The target was acyl carrier protein from Pseudomonadota: METLNSVKAILGTTLHLGDRIESLTPDSQLLGAIPELDSMAVVSLITSLEEHYGFAIDDDEISADTFATLGSLVDFVDRKLAS

The starting binder was a nanobody: EVQLVESGGGLVQAGGSLRLFCAASGFTFSRRNMAWLRQAPGKRREWVATISSRGSTNYADSVKDRFTISRDNAKNTVSLQMNSLKPEDTAIYFCARYIGIFDPRDTSNYVYWGQGTQVTVSS

The predicted pose of the binder on its target:
Amino acid sequence: METLNSVKAILGTTLHLGDRIESLTPDSQLLGAIPELDSMAVVSLITSLEEHYGFAIDDDEISADTFATLGSLVDFVDRKLAS
Amino acid sequence: EVQLVESGGGLVQAGGSLRLFCAASGFTFSRRNMAWLRQAPGKRREWVATISSRGSTNYADSVKDRFTISRDNAKNTVSLQMNSLKPEDTAIYFCARYIGIFDPRDTSNYVYWGQGTQVTVSS
Repeated sequence: METLNSVKAILGTTLHLGDRIESLTPDSQLLGAIPELDSMAVVSLITSLEEHYGFAIDDDEISADTFATLGSLVDFVDRKLAS
Repeated sequence: EVQLVESGGGLVQAGGSLRLFCAASGFTFSRRNMAWLRQAPGKRREWVATISSRGSTNYADSVKDRFTISRDNAKNTVSLQMNSLKPEDTAIYFCARYIGIFDPRDTSNYVYWGQGTQVTVSS
């Protein structure tokens, strides 16, 4: 759950969502549902995750499925941390 | 800061060849997908080719079998070998970063643009 809270905070800051971040759950859709999540936002989000967690993300290891829901993004981060 | 600098453009006769280079700095180049795009006079910018961080390539139909995208991670460069050039290939050529999540044909899905390099193909 600490991963969920950290990822939510990073997402909210990166996309400038303000209070809207508070309503997001693991089932909440991201890509296609949040218009702020465009190509530049994805680049910024990747950078923020790398800086916060200290791991490196290759562009080839992410896909639309990675950003489908808050839960799928959290799962990706957990997998990076486990490796 | 991120910089992409294109070079290698010039004037070439139809049927000729030209090789473009893109020097990248300010990001971890070896982990990023890259692309070439072009803009002909009076036209909107269009996708030409993509290359993934692992080297997988994809091409627009108009350039397939004539153009080859490649990368050199040791030199932080992306190259575009252009063979069998046609007057229709006349354009400013740009390199850009491409995440690979979105449709490569939609030019709003690219980030970090250089100034471009002019390629002119005479008949």

The site had a largely hydrophobic side, including target L31, M40, V42, V43, I62 and F67 with polar S39 among them, and an acidic side, with target E50, D58, D59 and D60. The nanobody's CDR3 loop covered the first, while CDR1 and CDR2 faced the second. Numbering is sequential along each chain and follows no antibody scheme.

All structures and binding changes were computed, with nothing measured at the bench. Each design applied one or two swaps to the incumbent, the best nanobody so far.

## Design 1: V111->P

In CDR3, V111 rested against target M40 and V43. Proline left computed binding about level and was not kept. Its ring retained both contacts and added target S39, without evident benefit.

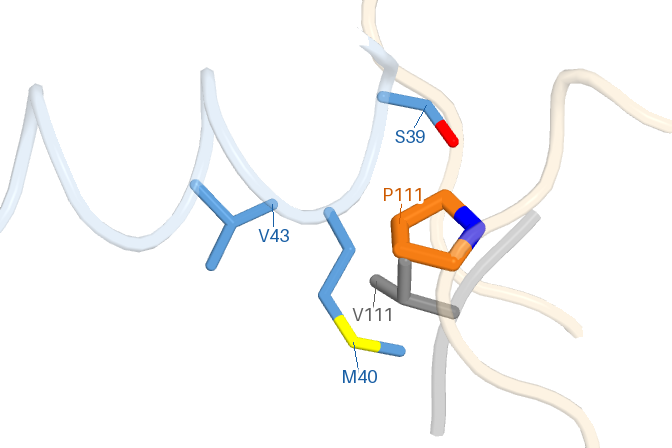
V111->P beside target S39, M40 and V43, with the old side chain gray, the new one orange and target residues blue. Dashes in these pictures mark polar contacts in a single prediction; the text goes by what most predictions agree on, which may be fewer bonds.

## Design 2: R31->Y

R31 in CDR1 lay against target A56 and D58, salt-bridged D58 and shared a backbone hydrogen bond with D59. Tyrosine made a comparable predicted binder, so the incumbent stayed. It kept all these contacts except the salt bridge, suggesting that the charge was dispensable.

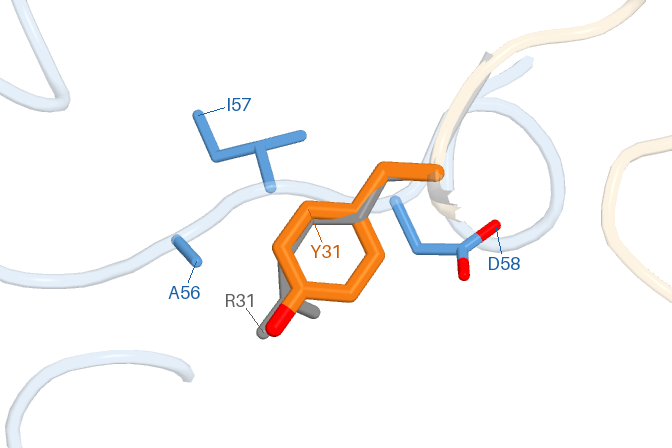
R31->Y near target A56, I57 and D58.

## Design 3: G100->P

G100 in CDR3 had no lasting contact with the target. With proline, computed binding went up, and this design became the incumbent. P100 now touched target I62. Replacing flexible glycine with a ring may also have held the loop closer to its bound shape.

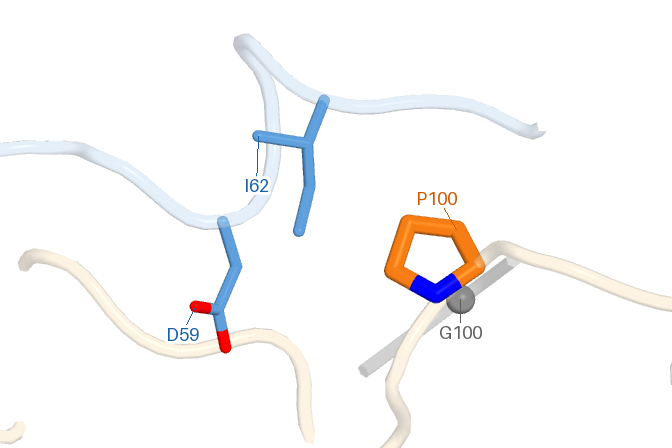
G100->P with target D59 and I62.

## Design 4: S52->K

S52 in CDR2 only grazed target D60. Lysine made little difference to predicted binding and was dropped. It formed a salt bridge with D60, but the cost of stripping water from both charges may have cancelled the gain.

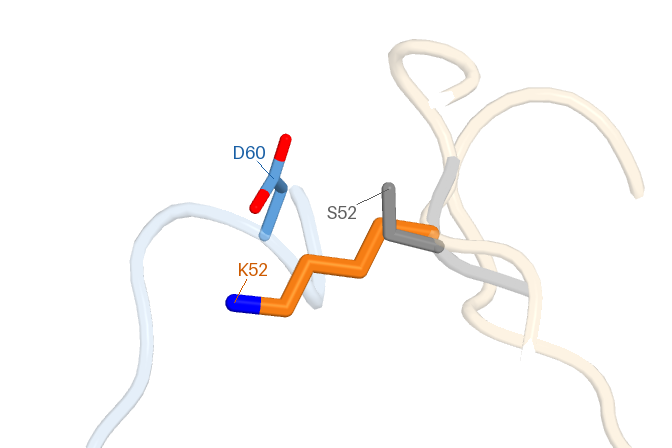
S52->K next to target D60.

## Design 5: R97->V and F102->W

Within CDR3, R97 salt-bridged target D59 and F102 leaned on target L31. The pair of swaps was predicted to weaken binding and was discarded. V97 made no stable contact, while W102 still met L31. Either the loss of arginine or the bulk of tryptophan could have been responsible.

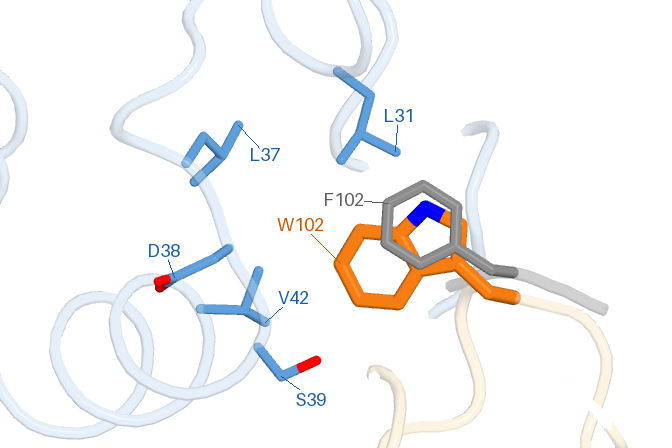
F102->W among target L31, L37, D38, S39 and V42.

## Design 6: N33->V and S108->E

N33 in CDR1 touched target D59 and hydrogen-bonded to it through the backbone; S108 in CDR3 made a backbone bond to target S39. Computed binding held steady, and neither swap was kept. Both bonds survived, probably because they required no particular side chain.

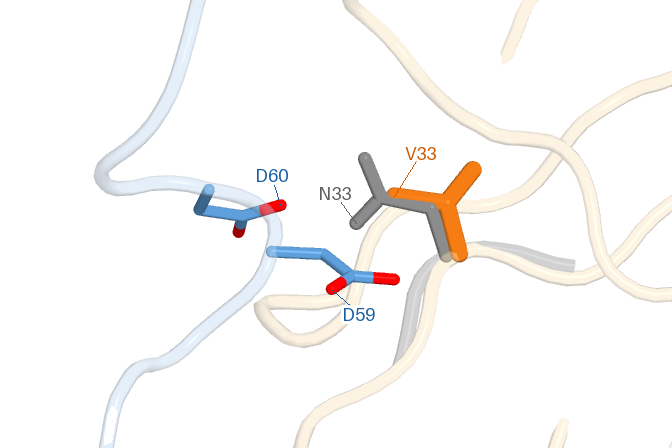
N33->V beside target D59 and D60.

## Design 7: V111->H

In the incumbent, V111 sat against target S39 and M40. Histidine gave a poorer predicted binder. It added a hydrogen bond to S39 and reached target V43, but binder S108 lost its bond to S39, and binder R54 its salt bridge to target D60. Fitting the larger, polar ring may have disturbed the interface.

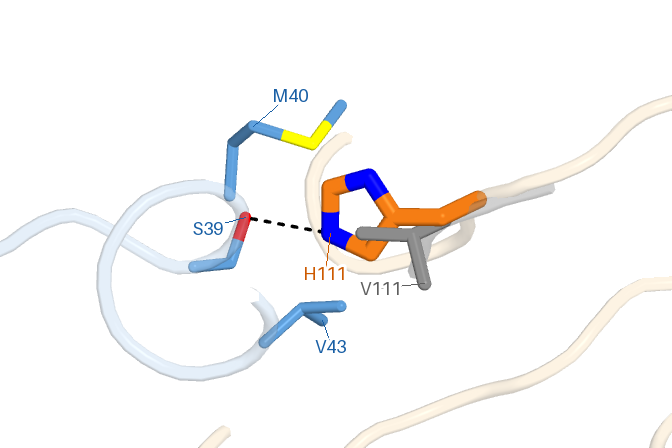
V111->H with target S39, M40 and V43.

## Design 8: S108->E

S108, whose backbone bonded to target S39, was now swapped alone. Predicted binding was essentially unchanged, and serine stayed. Glutamate made the same bond, again suggesting a backbone role.

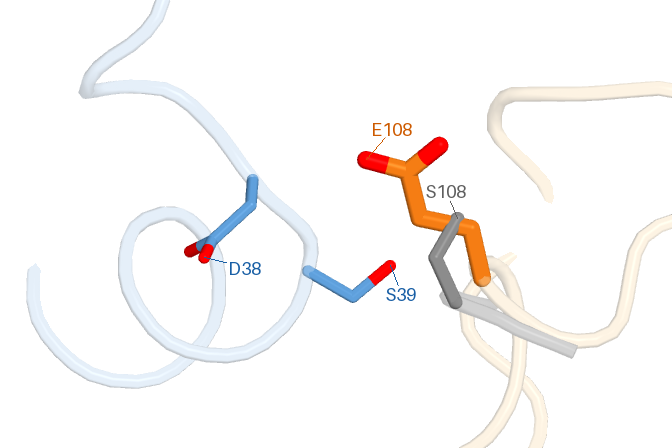
S108->E near target D38 and S39.

## Design 9: R97->K

This swap kept the positive charge with which R97 paired with target D59. Computed binding went down. Lysine scarcely reached D59, so arginine's greater length and broad, flat tip seemed to offer something beyond charge.

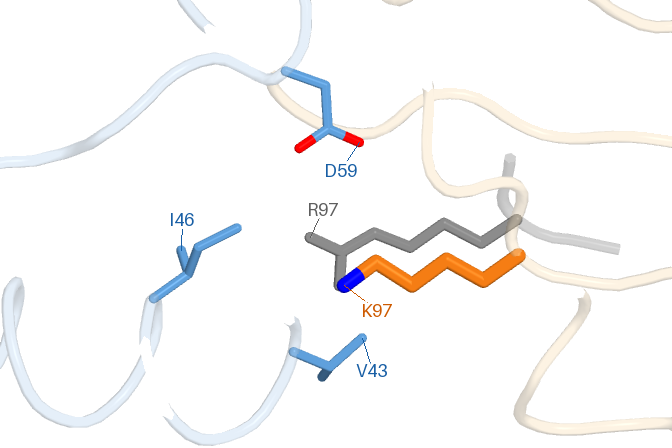
R97->K with target V43, I46 and D59.

## Design 10: P100->S

P100 lay against target I62. Serine was predicted to weaken binding, so proline remained. S100 merely brushed target D59 and I62. Like glycine, it lacked the nonpolar, rigid ring that probably suited this position.

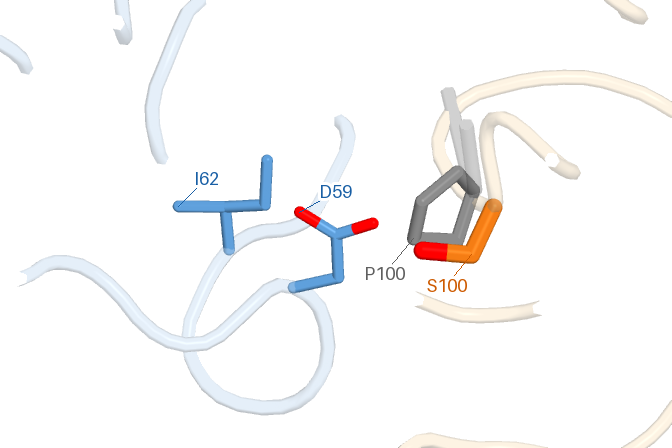
P100->S beside target D59 and I62.

## Design 11: V111->P

V111, touching target S39 and M40, was again swapped for proline, this time with P100 present. The result was a better predicted binder and the new incumbent. P111 kept both contacts and added target V43. Because this swap had been neutral in design 1, its value apparently depended on P100, perhaps through the loop's shape.

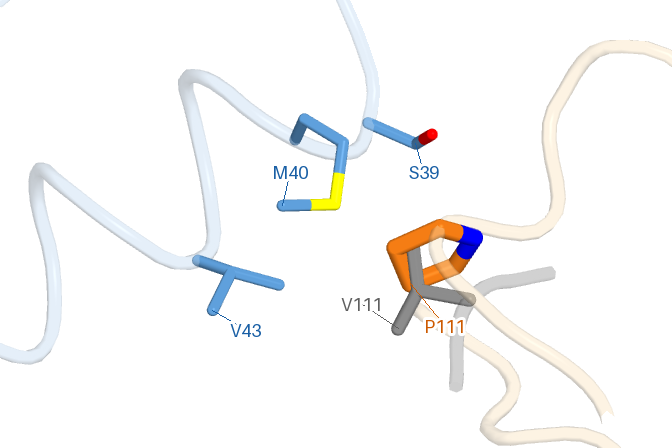
V111->P against target S39, M40 and V43.

## Design 12: P111->L

P111 covered target S39, M40 and V43. With leucine, computed binding went down. L111 touched the same three residues, so the difference may have lain in its greater size or freer backbone.

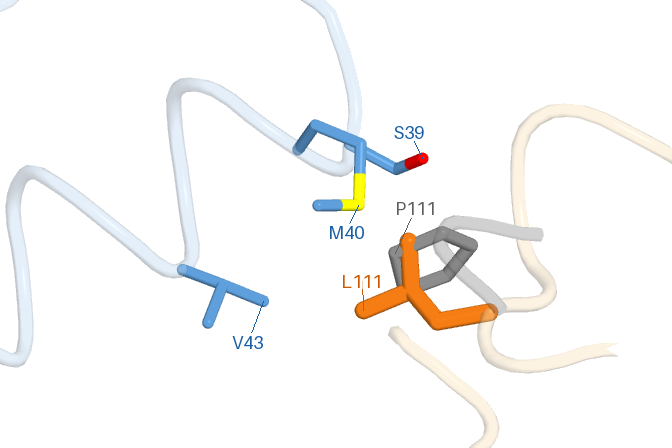
P111->L with target S39, M40 and V43.

## Design 13: R97->K

With both prolines in place, R97 still salt-bridged target D59. Lysine once more made a poorer predicted binder. It lost the bridge and only skimmed target V43, supporting the idea that arginine's shape mattered.

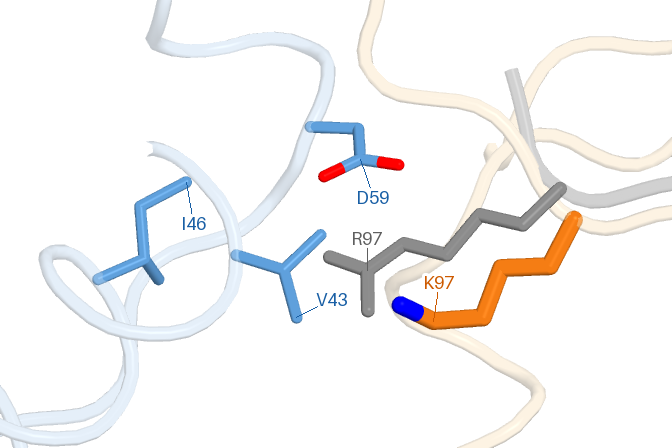
R97->K near target V43, I46 and D59.

## Design 14: R54->F and Y110->E

R54 in CDR2 rested on target D60 and bonded to it through the backbone, while Y110 in CDR3 hardly met target S39. Computed binding went down sharply, and both swaps were rejected. The contacts were unchanged, so they explained neither the drop nor which swap caused it.

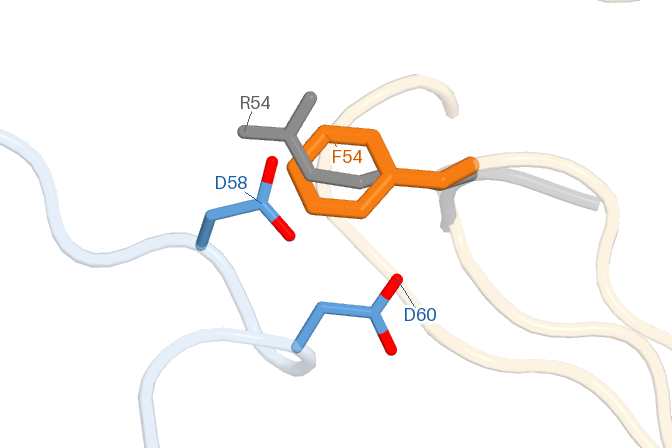
R54->F beside target D58 and D60.

## Design 15: R54->G

This swap removed the side chain that R54 laid against target D60. Predicted binding stayed about the same, and the incumbent stood. Glycine preserved the backbone bond to D60. The drop in design 14 therefore probably came from adding phenylalanine, changing Y110, or both, rather than from losing arginine.

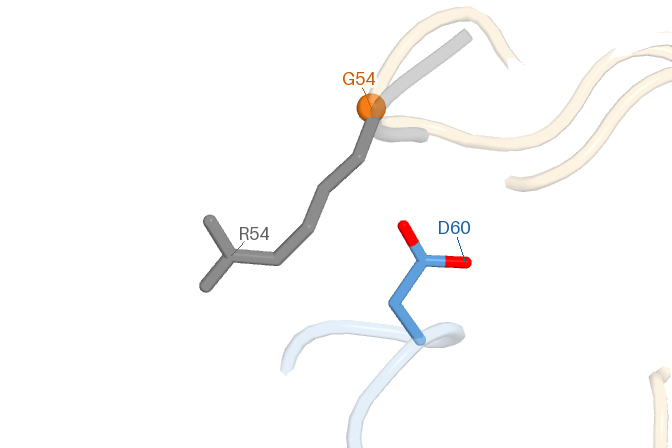
R54->G next to target D60.

## Design 16: P111->F

Phenylalanine replaced P111 over target S39, M40 and V43. The design was a far poorer predicted binder, although F111 met the same residues. Together with histidine and leucine, it suggested that this spot had little room for a large side chain.

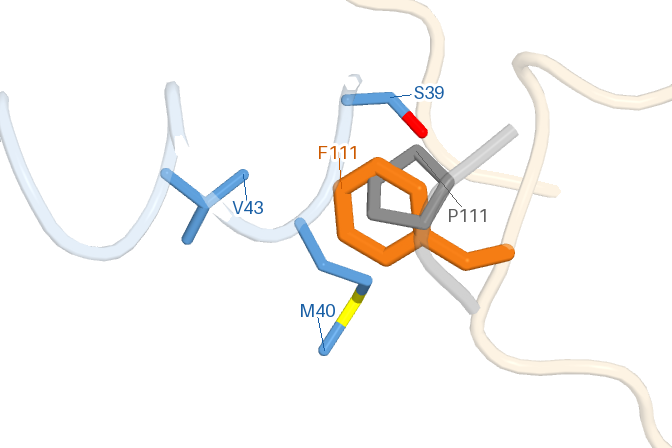
P111->F with target S39, M40 and V43.

## Design 17: N33->S and I99->V

N33 touched target D59 and made a backbone bond to it; I99 in CDR3 lay on target V42 and V43. Together the swaps were predicted to strengthen binding, and both entered the incumbent.

S33 kept only the backbone bond, and V99 met target S39 and V42. Binder N109 gained a bond to the backbone of S39, and binder Y112 reached target M40. Binder R97 traded its salt bridge for contact with target V43, while P100 left target I62. The smaller side chains may have let the loops resettle, though neither swap was tested alone.

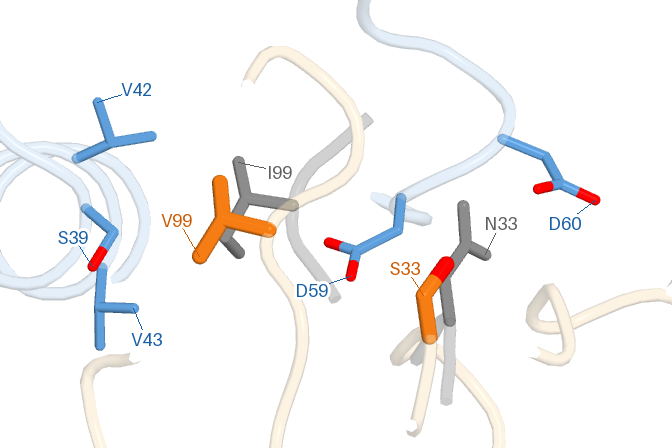
I99->V and N33->S with target S39, V42, V43, D59 and D60.

## Design 18: R32->Y and R97->G

R32 in CDR1 salt-bridged target E50 and D59 and bonded to the backbone of target I57, while R97 touched target V43. Computed binding went down steeply, so both arginines stayed. Y32 touched only V43, G97 had no lasting contact, and CDR2 lost hydrogen bonds to target D58 and D60. Removing two positive charges beside an acidic surface was a likely cause, with each swap's share unknown.

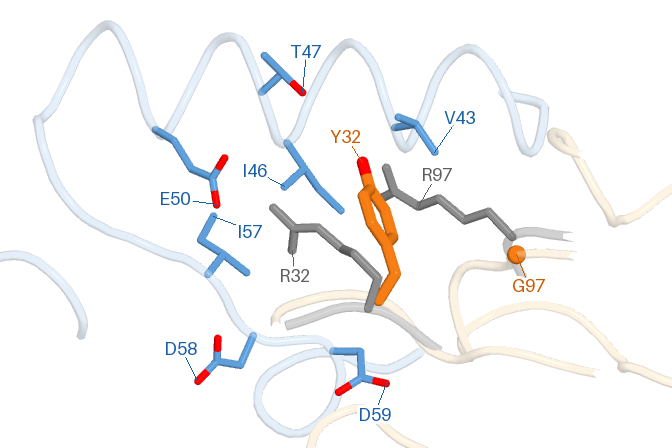
R32->Y and R97->G among target V43, E50, I57, D58 and D59.

## Design 19: R54->E

R54 now salt-bridged target D60, besides touching it and bonding to it through the backbone. Reversing the charge left computed binding about level, and the swap was not adopted. E54 kept the backbone bond despite the neighboring like charge, and binder R97 regained its bridge to target D59. As with glycine, charge here seemed to matter little.

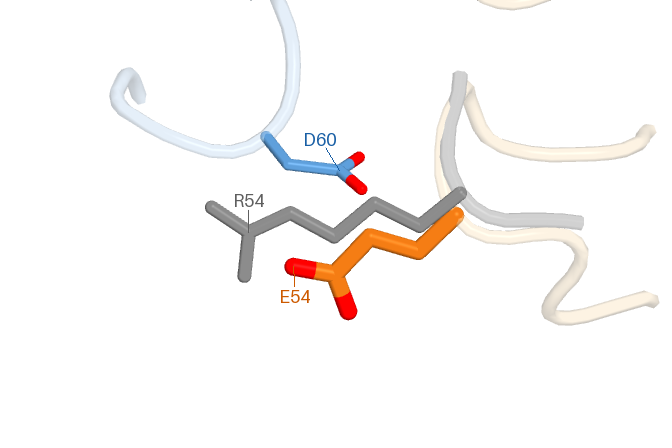
R54->E beside target D60.

## The resulting nanobody

The best design carried N33->S, I99->V, G100->P and V111->P: EVQLVESGGGLVQAGGSLRLFCAASGFTFSRRSMAWLRQAPGKRREWVATISSRGSTNYADSVKDRFTISRDNAKNTVSLQMNSLKPEDTAIYFCARYVPIFDPRDTSNYPYWGQGTQVTVSS

It was a far better predicted binder than the start, with a confidently modelled interface.

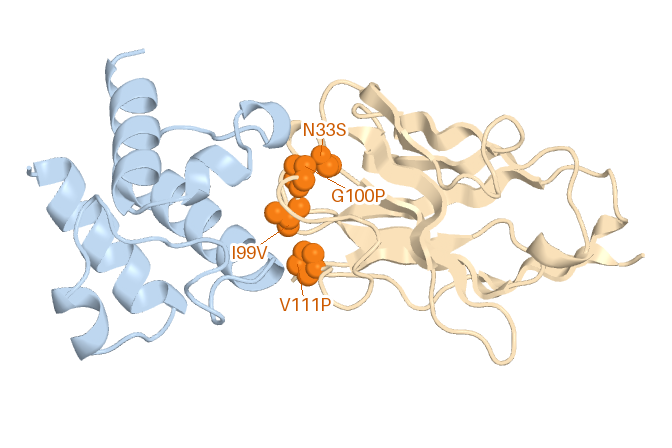
The final complex, with the target pale blue, the binder pale orange and side chains that differ from the start as orange spheres.

On the hydrophobic side, the predictions favored prolines at binder positions 100 and 111, the latter over target S39, M40 and V43. Binder I101 and F102 supplied nonpolar bulk around target L31 and V42, though neither was swapped alone. The smaller V99 and S33 were favored as a pair.

On the acidic side, they favored arginine at binder position 97, even though its salt bridge came and went. R32, bridging target E50 and D59, also looked worth keeping, but was changed only alongside R97. Binder positions 31, 33 and 54 held target D59 and D60 through backbone bonds, and positive charge at 31, 52 or 54 brought no clear advantage.

The predictions argued against large side chains at 111, glycine or serine at 100, lysine at 97, and combining R54->F with Y110->E.